Scientist: The target is a CheW-like domain-containing protein from Natronoarchaeaceae: MSTELPEKLLELDDEEAGDRDPDPQEEDEETEERERFVVFRIGADRYAVDVESVRSVVEVGEYTRVPRSSDAIDGVMDLRGDITAIIDPRVYLPVGESVSSDLEDQRVLVFDRSSDRQGAGIRVDRVTGVESIPVSRIYRRPAPEAGVDDAALAHELVRAVISDPSDDTRISLLDVEGLVAVAGDA

The starting nanobody, numbered sequentially rather than by an antibody scheme, is: QGQLVESGGGLVQPGGSLRLSCADAGSSFRFLTMAWYRQAPGKERELVARISMYGDTDYADFVKGRFTISRDNAKSTLYLQMNSLKPEDTAMYYCARQLGGFGEPLFYWGQGTRVTVSA

Backbone model:
């Protein structure tokens, strides 16, 4: 195979000639399956839920306390006619004694639930955003080579761990229905 | 997923102003970092400004205080106020959702709105 001298000029514009600034989504590995998550922090730890499980994100407003409710229920909020129970996930999750968070950053993640069930949400310390994560980085079973040991998956409300071997941090994927069920049973 | 629709572009004289809008039909707007990028003919697409869900902003150096990015989460709409426009601001302006791609950011683009600055 000869590489002709004119090919030097064509080489500069040939294979990559398709696009200098293509649509990133088209080049972004449409061949690799990805899932989207809302990622948030509770204390020093990062958690995630499926984007589809979240109906809305709202600021923490004044909520009405419910007498004799479990310690896990901060109260209820009226969100445009939908009475929504606000769950404090710290009651169920192994959150260390955390640094005080900036209260202005706190949010309530309101879950997408059928209209004939009571509304529910969780109070979180900061939403970091939406992540599109390759399914190969979502570990539902221990994977020591990826830094996901048995302890990382031990909690019953943790469905999976999202881990990047090159980045020493990890994200725990929450079982939303399990969380709401435990809070309702208390 | 849902479409991003830009509007507000047009022809304007140097020194003039335009306000761009981007309506996000998707359900995730309030969780996202949103951005404006631009692309002049023959050039790479470049950041103009971005704004986090908390309102933190980041501007390209060439903006030099002339543009202001803002967002209205209740209306799922992103804005760019462009003042003191110069001929070199002529470009197609794109609204973008910026997601974390677990390492590299991922961008989802609107169709763009043309801004032309000429006498």

Colleague: All structures and outcomes here are computed predictions, with no binding measurements behind them.

Scientist: Will R30Q, in CDR1, let the binder engage the target more strongly?

Colleague: Yes, more strongly, by prediction. The binder's Arg30 only grazes target Arg55, Ser56 and Val57. Glutamine hydrogen-bonds to the backbone of Arg55 and Val57 and rests against Ser56. A neutral amide probably suits this spot better than a positive charge beside a target arginine. This variant becomes the parent for the next step.

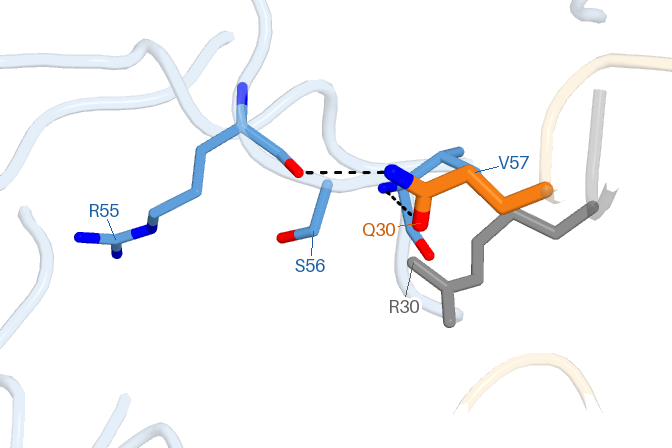
R30Q beside target Arg55, Ser56 and Val57, with the old side chain gray, the new one orange and target residues blue. Throughout, dashed lines are the polar contacts of just the one model drawn; the description keeps to bonds found in a majority of the models.

Scientist: What consequence does F31L have for binding?

Colleague: Predicted binding becomes stronger. In CDR1, Phe31 lies against target Val38, Val54, Val57 and Val130. Leucine keeps all but Val54 as the binder shifts, so a smaller aliphatic side chain may fit this valine patch more comfortably. F31L is carried forward.

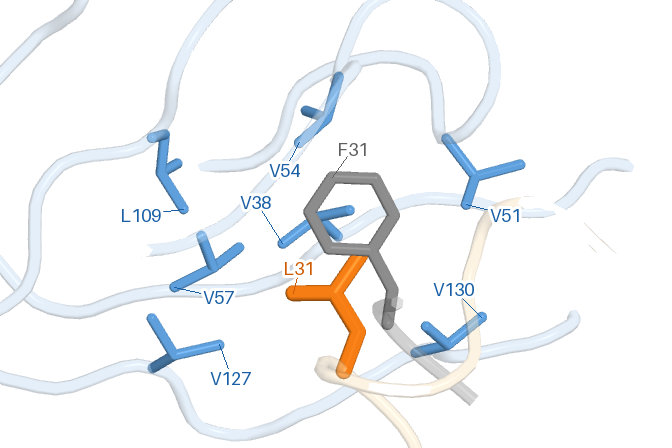
F31L among target Val38, Val54, Val57 and Val130.

Scientist: Is S27Y+Q30W+Y108H worth pursuing?

Colleague: No, it is predicted to bind worse. In CDR1, Tyr27 gains a contact with target Arg36, and Trp30 spreads over target Arg55, Ser56 and Val57. In CDR3, His108 only skims the surface, as tyrosine did. The added contacts don't explain the loss, and the parent stays.

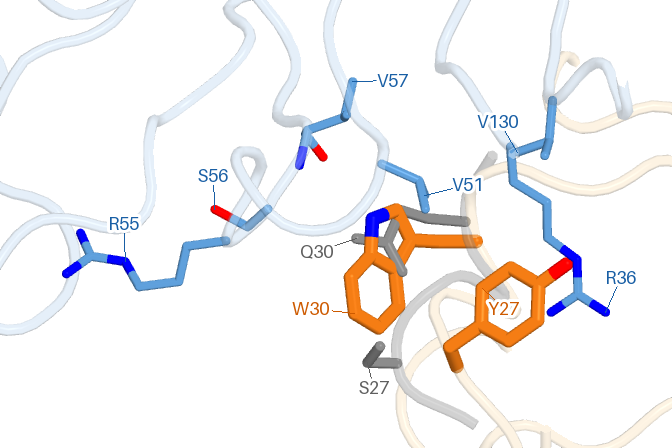
S27Y+Q30W near target Arg36, Arg55, Ser56 and Val57.

Scientist: Will G100D+G101N, in CDR3, strengthen binding?

Colleague: No, modelled binding is far weaker. Binder Asp100 keeps glycine's backbone hydrogen bonds with target Val130 and Ser132, but puts a negative charge near target Glu131, which plausibly repels it. Binder Asn101 hydrogen-bonds to target Arg34, as the glycine backbone did. Elsewhere, binder Leu31 loses target Val38, and binder Phe102 loses target Pro134.

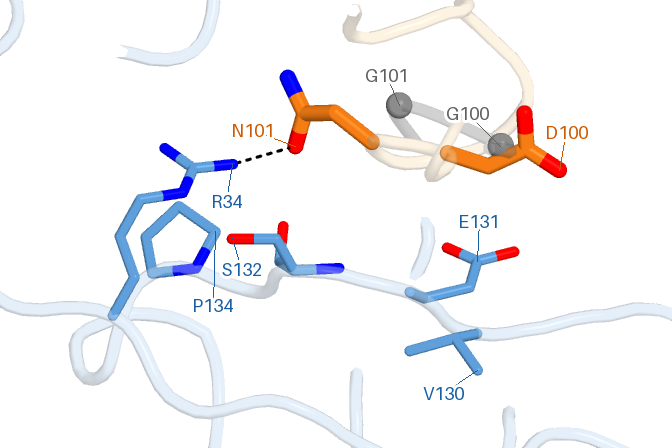
G100D+G101N with target Arg34, Val130, Glu131 and Ser132.

Scientist: What does Q30R+M34V+L106Y do to binding?

Colleague: It becomes much weaker in the prediction. Binder Arg30 gives up glutamine's contact with target Ser56, while binder residue 34 stays out of the interface. CDR3's Tyr106 settles against target Asp23, Arg34 and Ser132, but the loop loses hydrogen bonds to target Arg34 and Glu131. Undoing R30Q probably contributes, though this step cannot apportion blame.

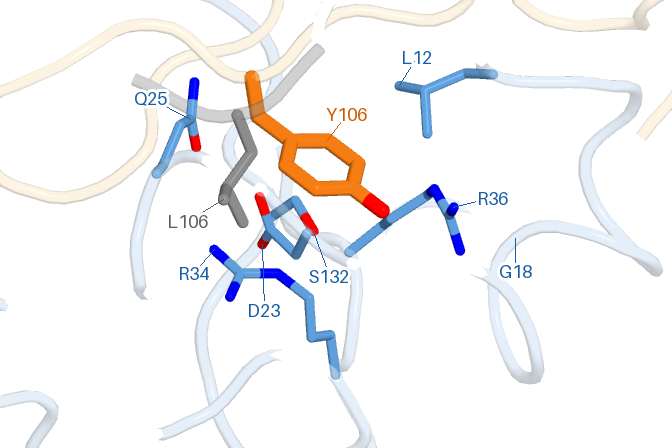
L106Y near target Asp23, Arg34 and Ser132.

Scientist: Is the Y54G+Y108R variant worth taking further?

Colleague: No, it is expected to bind far worse, and no reliable bound arrangement emerges. In the parent, CDR2's Tyr54 hydrogen-bonds to the backbone of target Asp105 and Val127 and leans on target Arg107 and Arg126, whereas binder Tyr108 hardly reaches the target. Removing the Tyr54 side chain is the likelier cause, although it isn't isolated.

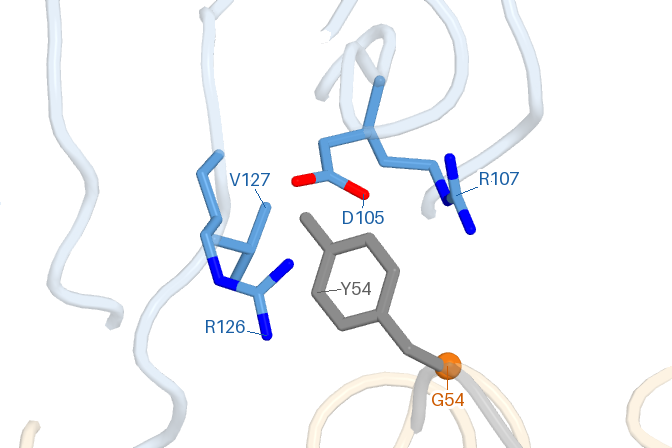
Y54G laid onto the parent's pose, with target Asp105, Arg107, Arg126 and Val127.

Scientist: Will Q30H+G100L give the binder a firmer hold?

Colleague: No, the predicted hold is much weaker. Binder His30 trades contact with target Ser56 for a hydrogen bond to the neighboring Arg55 backbone. Binder Leu100 keeps its backbone bonds and adds packing against target Glu131. As the binder shifts, its Leu31 leaves target Val38 and Val130 for Val54, and its Tyr54 loses the bond to target Asp105. Either mutation could be responsible.

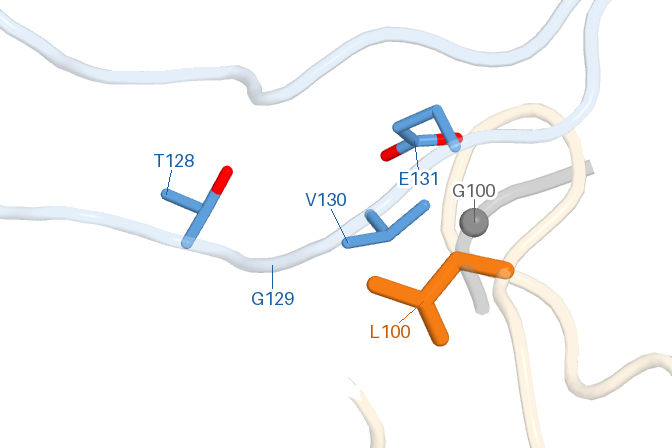
G100L beside target Thr128, Gly129, Val130 and Glu131.

Scientist: What consequence does G100L+G101N have?

Colleague: Computed binding becomes stronger, making this the new parent. Binder Leu100 retains the backbone pairing with target Val130 and Ser132 and lies against Glu131. Binder Asn101 hydrogen-bonds to target Arg34, and binder Gly103 gains a backbone bond to target Glu131. This variant differs from G100D+G101N only at position 100, so leucine is clearly preferred to aspartate, probably because it covers the glutamate without repelling it. That also casts suspicion on histidine in the previous step.

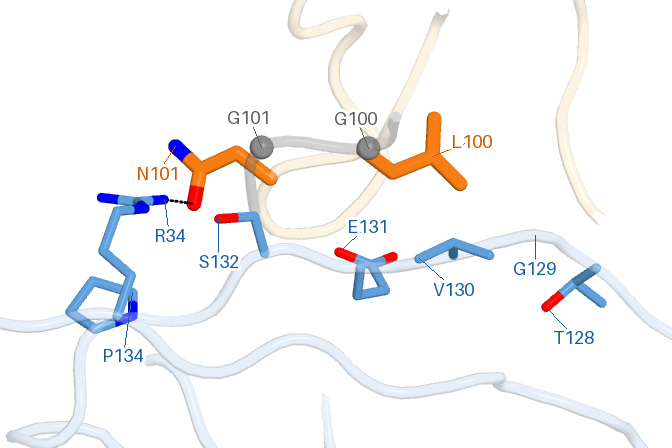
G100L+G101N with target Arg34, Val130, Glu131 and Ser132.

Scientist: Is G103K worth pursuing for binding?

Colleague: No, it is predicted to bind far worse. Lysine at this CDR3 position reaches target Asp167, but glycine's backbone bond to target Glu131 disappears. The loop may need a backbone shape that glycine adopts easily, and a nearby opposite charge apparently cannot compensate.

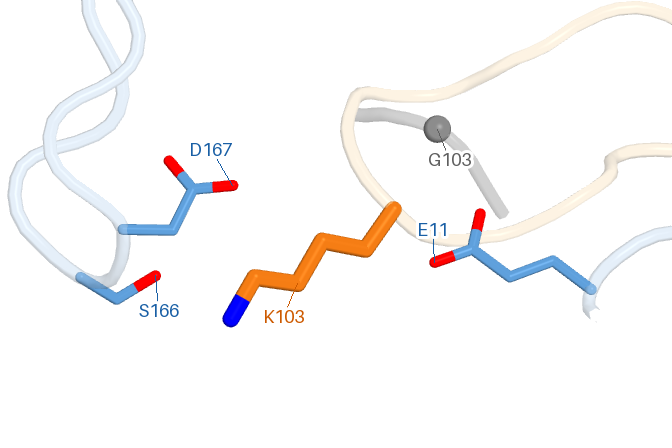
G103K near target Ser166 and Asp167, with the parent laid onto the new pose.

Scientist: Will N101W let the binder engage more strongly?

Colleague: No, far less strongly, as modelled. Binder Trp101 gives up the bond to target Arg34, instead lying on target Ile133 and Pro134 with a backbone bond to Glu131. Further away, binder Gln30 and Tyr54 lose their bonds to target Val57 and Asp105, respectively. Accommodating the bulky ring may pull the other loops out of position.

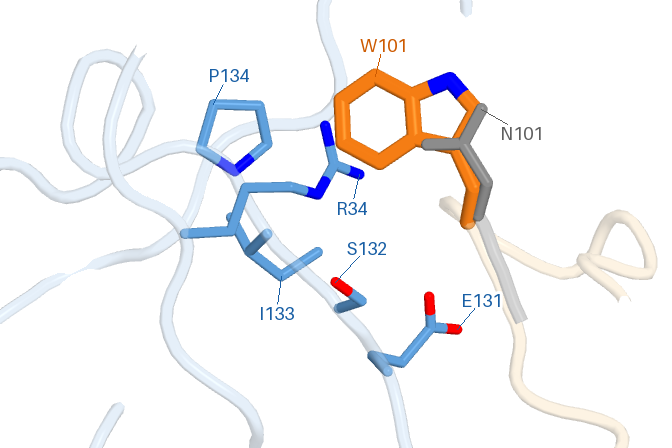
N101W near target Arg34, Glu131, Ile133 and Pro134, with the parent laid onto the new pose.

Scientist: How does L100E affect binding?

Colleague: Predicted binding becomes much weaker. Binder Glu100 keeps the backbone pairing and still lies against target Glu131, but binder Gly103 loses its bond to that residue. Both acidic replacements at position 100 fare badly, which suggests that the target's glutamate disfavors a negative neighbor.

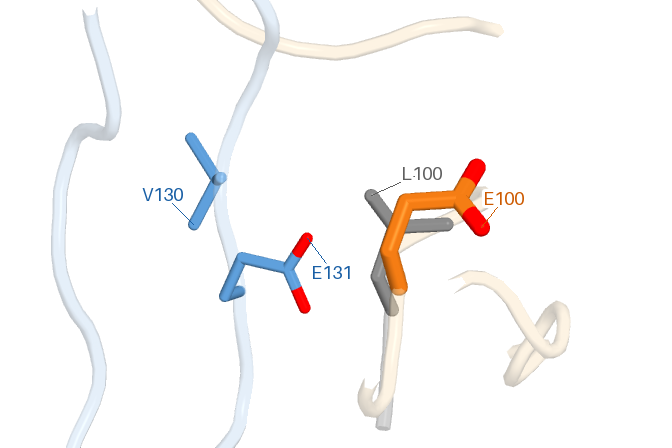
L100E beside target Val130 and Glu131, with the parent laid onto the new pose.

Scientist: Is Y54E+L99S+F102L a variant to pursue?

Colleague: No, predicted binding is far worse, and the binder cannot be placed with confidence. Besides the Tyr54 ring, it loses its Leu99, which touches target Arg36 and Val130, and its Phe102, which nestles among target Ile133, Arg137, Ile162, Ser163, Asp164 and Thr169. Shrinking all three probably removes too much packing surface, but their separate costs are unknown.

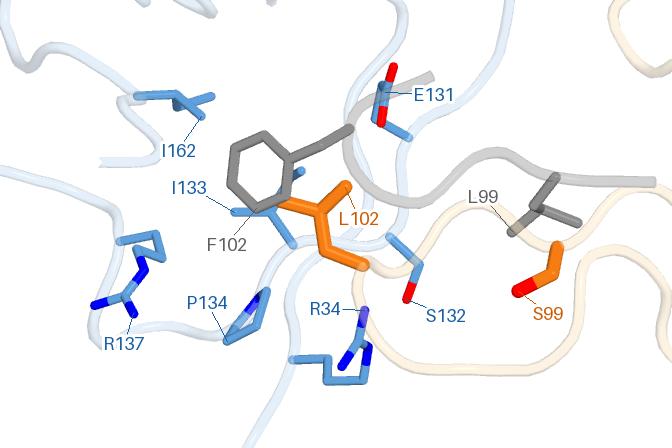
L99S+F102L laid onto the parent's pose, with target Ser132, Ile133, Arg137 and Ile162.

Scientist: Will M53V+L100Y+F102T tighten the interaction?

Colleague: No, it is expected to be far weaker, again without a dependable bound arrangement. In the parent, CDR2's Met53 touches target Val127, and CDR3's Leu100 covers target Glu131. Valine has less reach, tyrosine needs more room, and threonine is unlikely to fill the space of binder Phe102. Both this step and the preceding one remove that phenylalanine, which is suggestive but not proof.

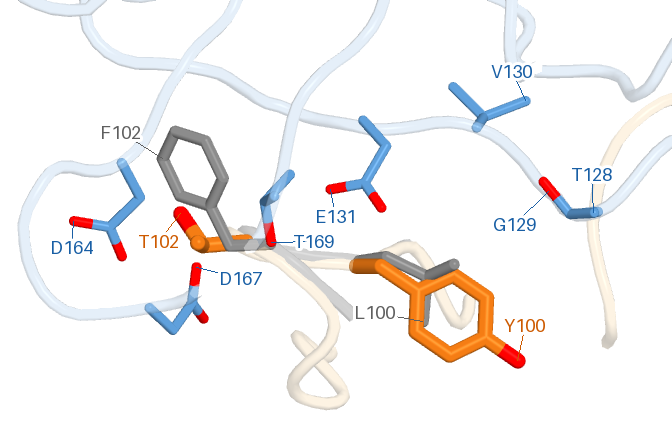
L100Y+F102T laid onto the parent's pose, with target Val130, Glu131, Asp164 and Thr169.

Scientist: What consequence does F102Y have on its own?

Colleague: Modelled binding becomes weaker. Binder Tyr102 keeps the backbone bond to target Glu131 and much of the ring's packing, but loses target Ile162 and Ser163 while picking up Pro134. The added hydroxyl seems to stop the ring from seating as phenylalanine does.

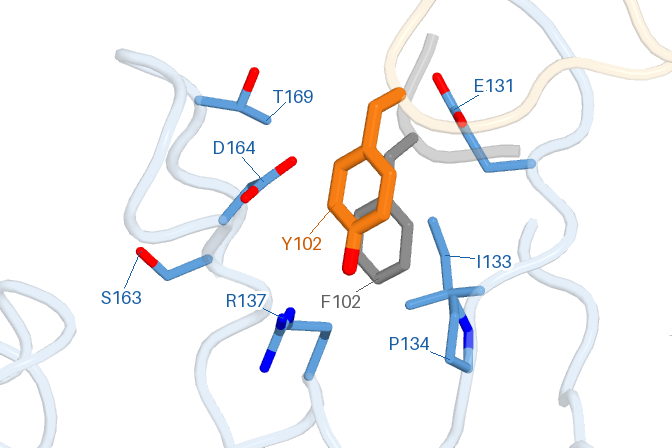
F102Y among target Ile133, Pro134, Arg137 and Asp164, with the parent laid onto the new pose.

Scientist: Is L99Y+N101L+F107P, all in CDR3, worth pursuing?

Colleague: Yes, it is predicted to bind better, and it becomes the parent. Binder Tyr99 keeps leucine's contacts with target Arg36 and Val130 and adds Ser132. Binder Leu101 exchanges the bond to target Arg34 for nonpolar contact with Pro134. Binder residue 107 makes no lasting contact before or after, though proline could shape the loop. Binder Leu31, Met53 and Tyr54 also gain contacts with target valines. No single mutation can take the credit.

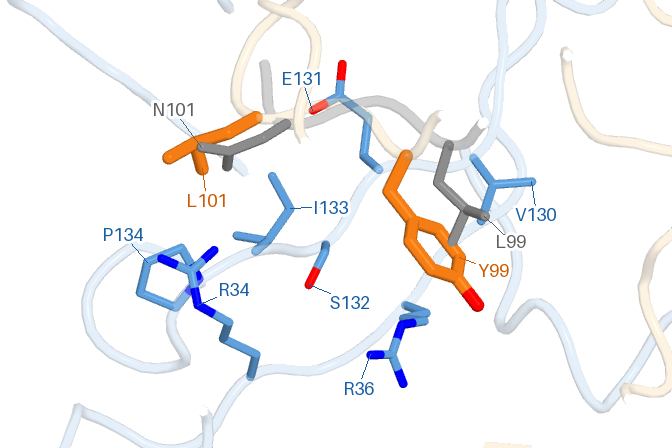
L99Y+N101L with target Arg34, Arg36, Val130, Ser132 and Pro134.

Scientist: Will E104D make the binder engage more strongly?

Colleague: No, less strongly, by prediction. CDR3's Glu104 has no stable target contact, and aspartate merely brushes target Arg34. Yet the binder moves: its Gln30 loses packing on target Ser56 and Val57, and its Leu31 swaps target Val38 for Val130. The local contacts don't explain this, so the effect may be indirect.

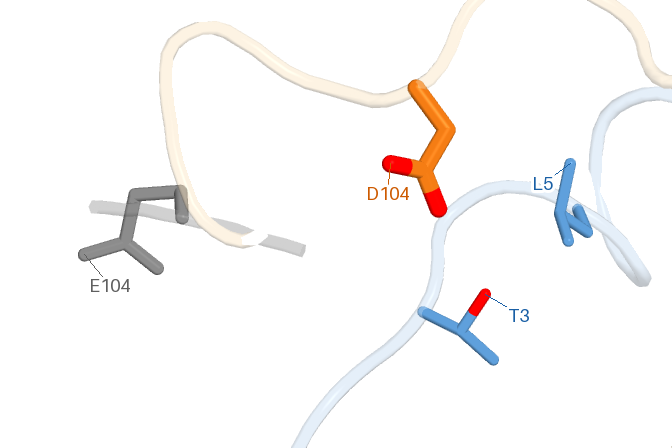
E104D with target Thr3 and Leu5, with the parent laid onto the new pose.

Scientist: What effect does Y54F+P107Y have on binding?

Colleague: Essentially none; predicted binding is about the same, and the parent stays. Lacking the hydroxyl, binder Phe54 loses the bonds to the backbone of target Asp105 and Val127, and sits against target Val57 and Arg107. Binder Tyr107 makes only glancing contact, while binder Tyr99 and Leu101 gain hydrogen bonds to target Arg36 and Glu131, respectively. Either the ring matters more than its hydroxyl, or the gains offset the loss.

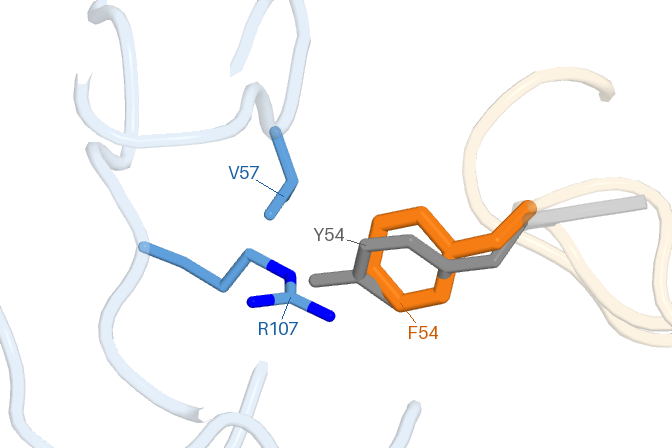
Y54F beside target Val57 and Arg107, with the parent laid onto the new pose.

Scientist: Which design comes out best overall?

Colleague: The one carrying R30Q+F31L+L99Y+G100L+G101L+F107P, which has a confidently modelled interface and is predicted to bind far better than the start. Its sequence is: QGQLVESGGGLVQPGGSLRLSCADAGSSFQLLTMAWYRQAPGKERELVARISMYGDTDYADFVKGRFTISRDNAKSTLYLQMNSLKPEDTAMYYCARQYLLFGEPLPYWGQGTRVTVSA

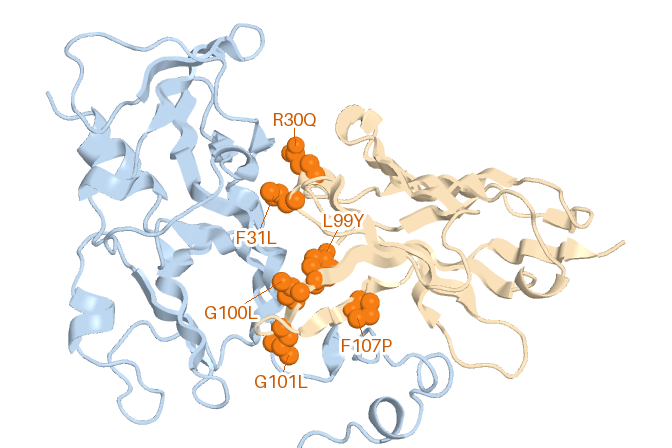
The whole final complex, with the target pale blue, the binder pale orange and side chains that differ from the start as orange spheres.

Scientist: So what does this target want from a binder?

Colleague: The predictions favor a CDR3 that pairs its backbone with target Val130 and Ser132. In that loop they favor leucine at 100 against target Glu131, phenylalanine at 102 beside target Ile133 and Ile162, and glycine at 103. Tyr99, Leu101 and Pro107 in the binder are supported only as a set. In CDR1, they favor neutral glutamine at 30 and leucine at 31 on the target's valine patch. In CDR2, Met53 supplies nonpolar contact, and position 54 appears to need an aromatic ring.

On the binder, they argue against an acid at 100, tryptophan at 101, tyrosine at 102, lysine at 103 and aspartate at 104, and against combinations that strip the ring from 54 or 102. Extra local contact is not enough, since larger side chains often gain it while hydrogen bonds elsewhere are lost.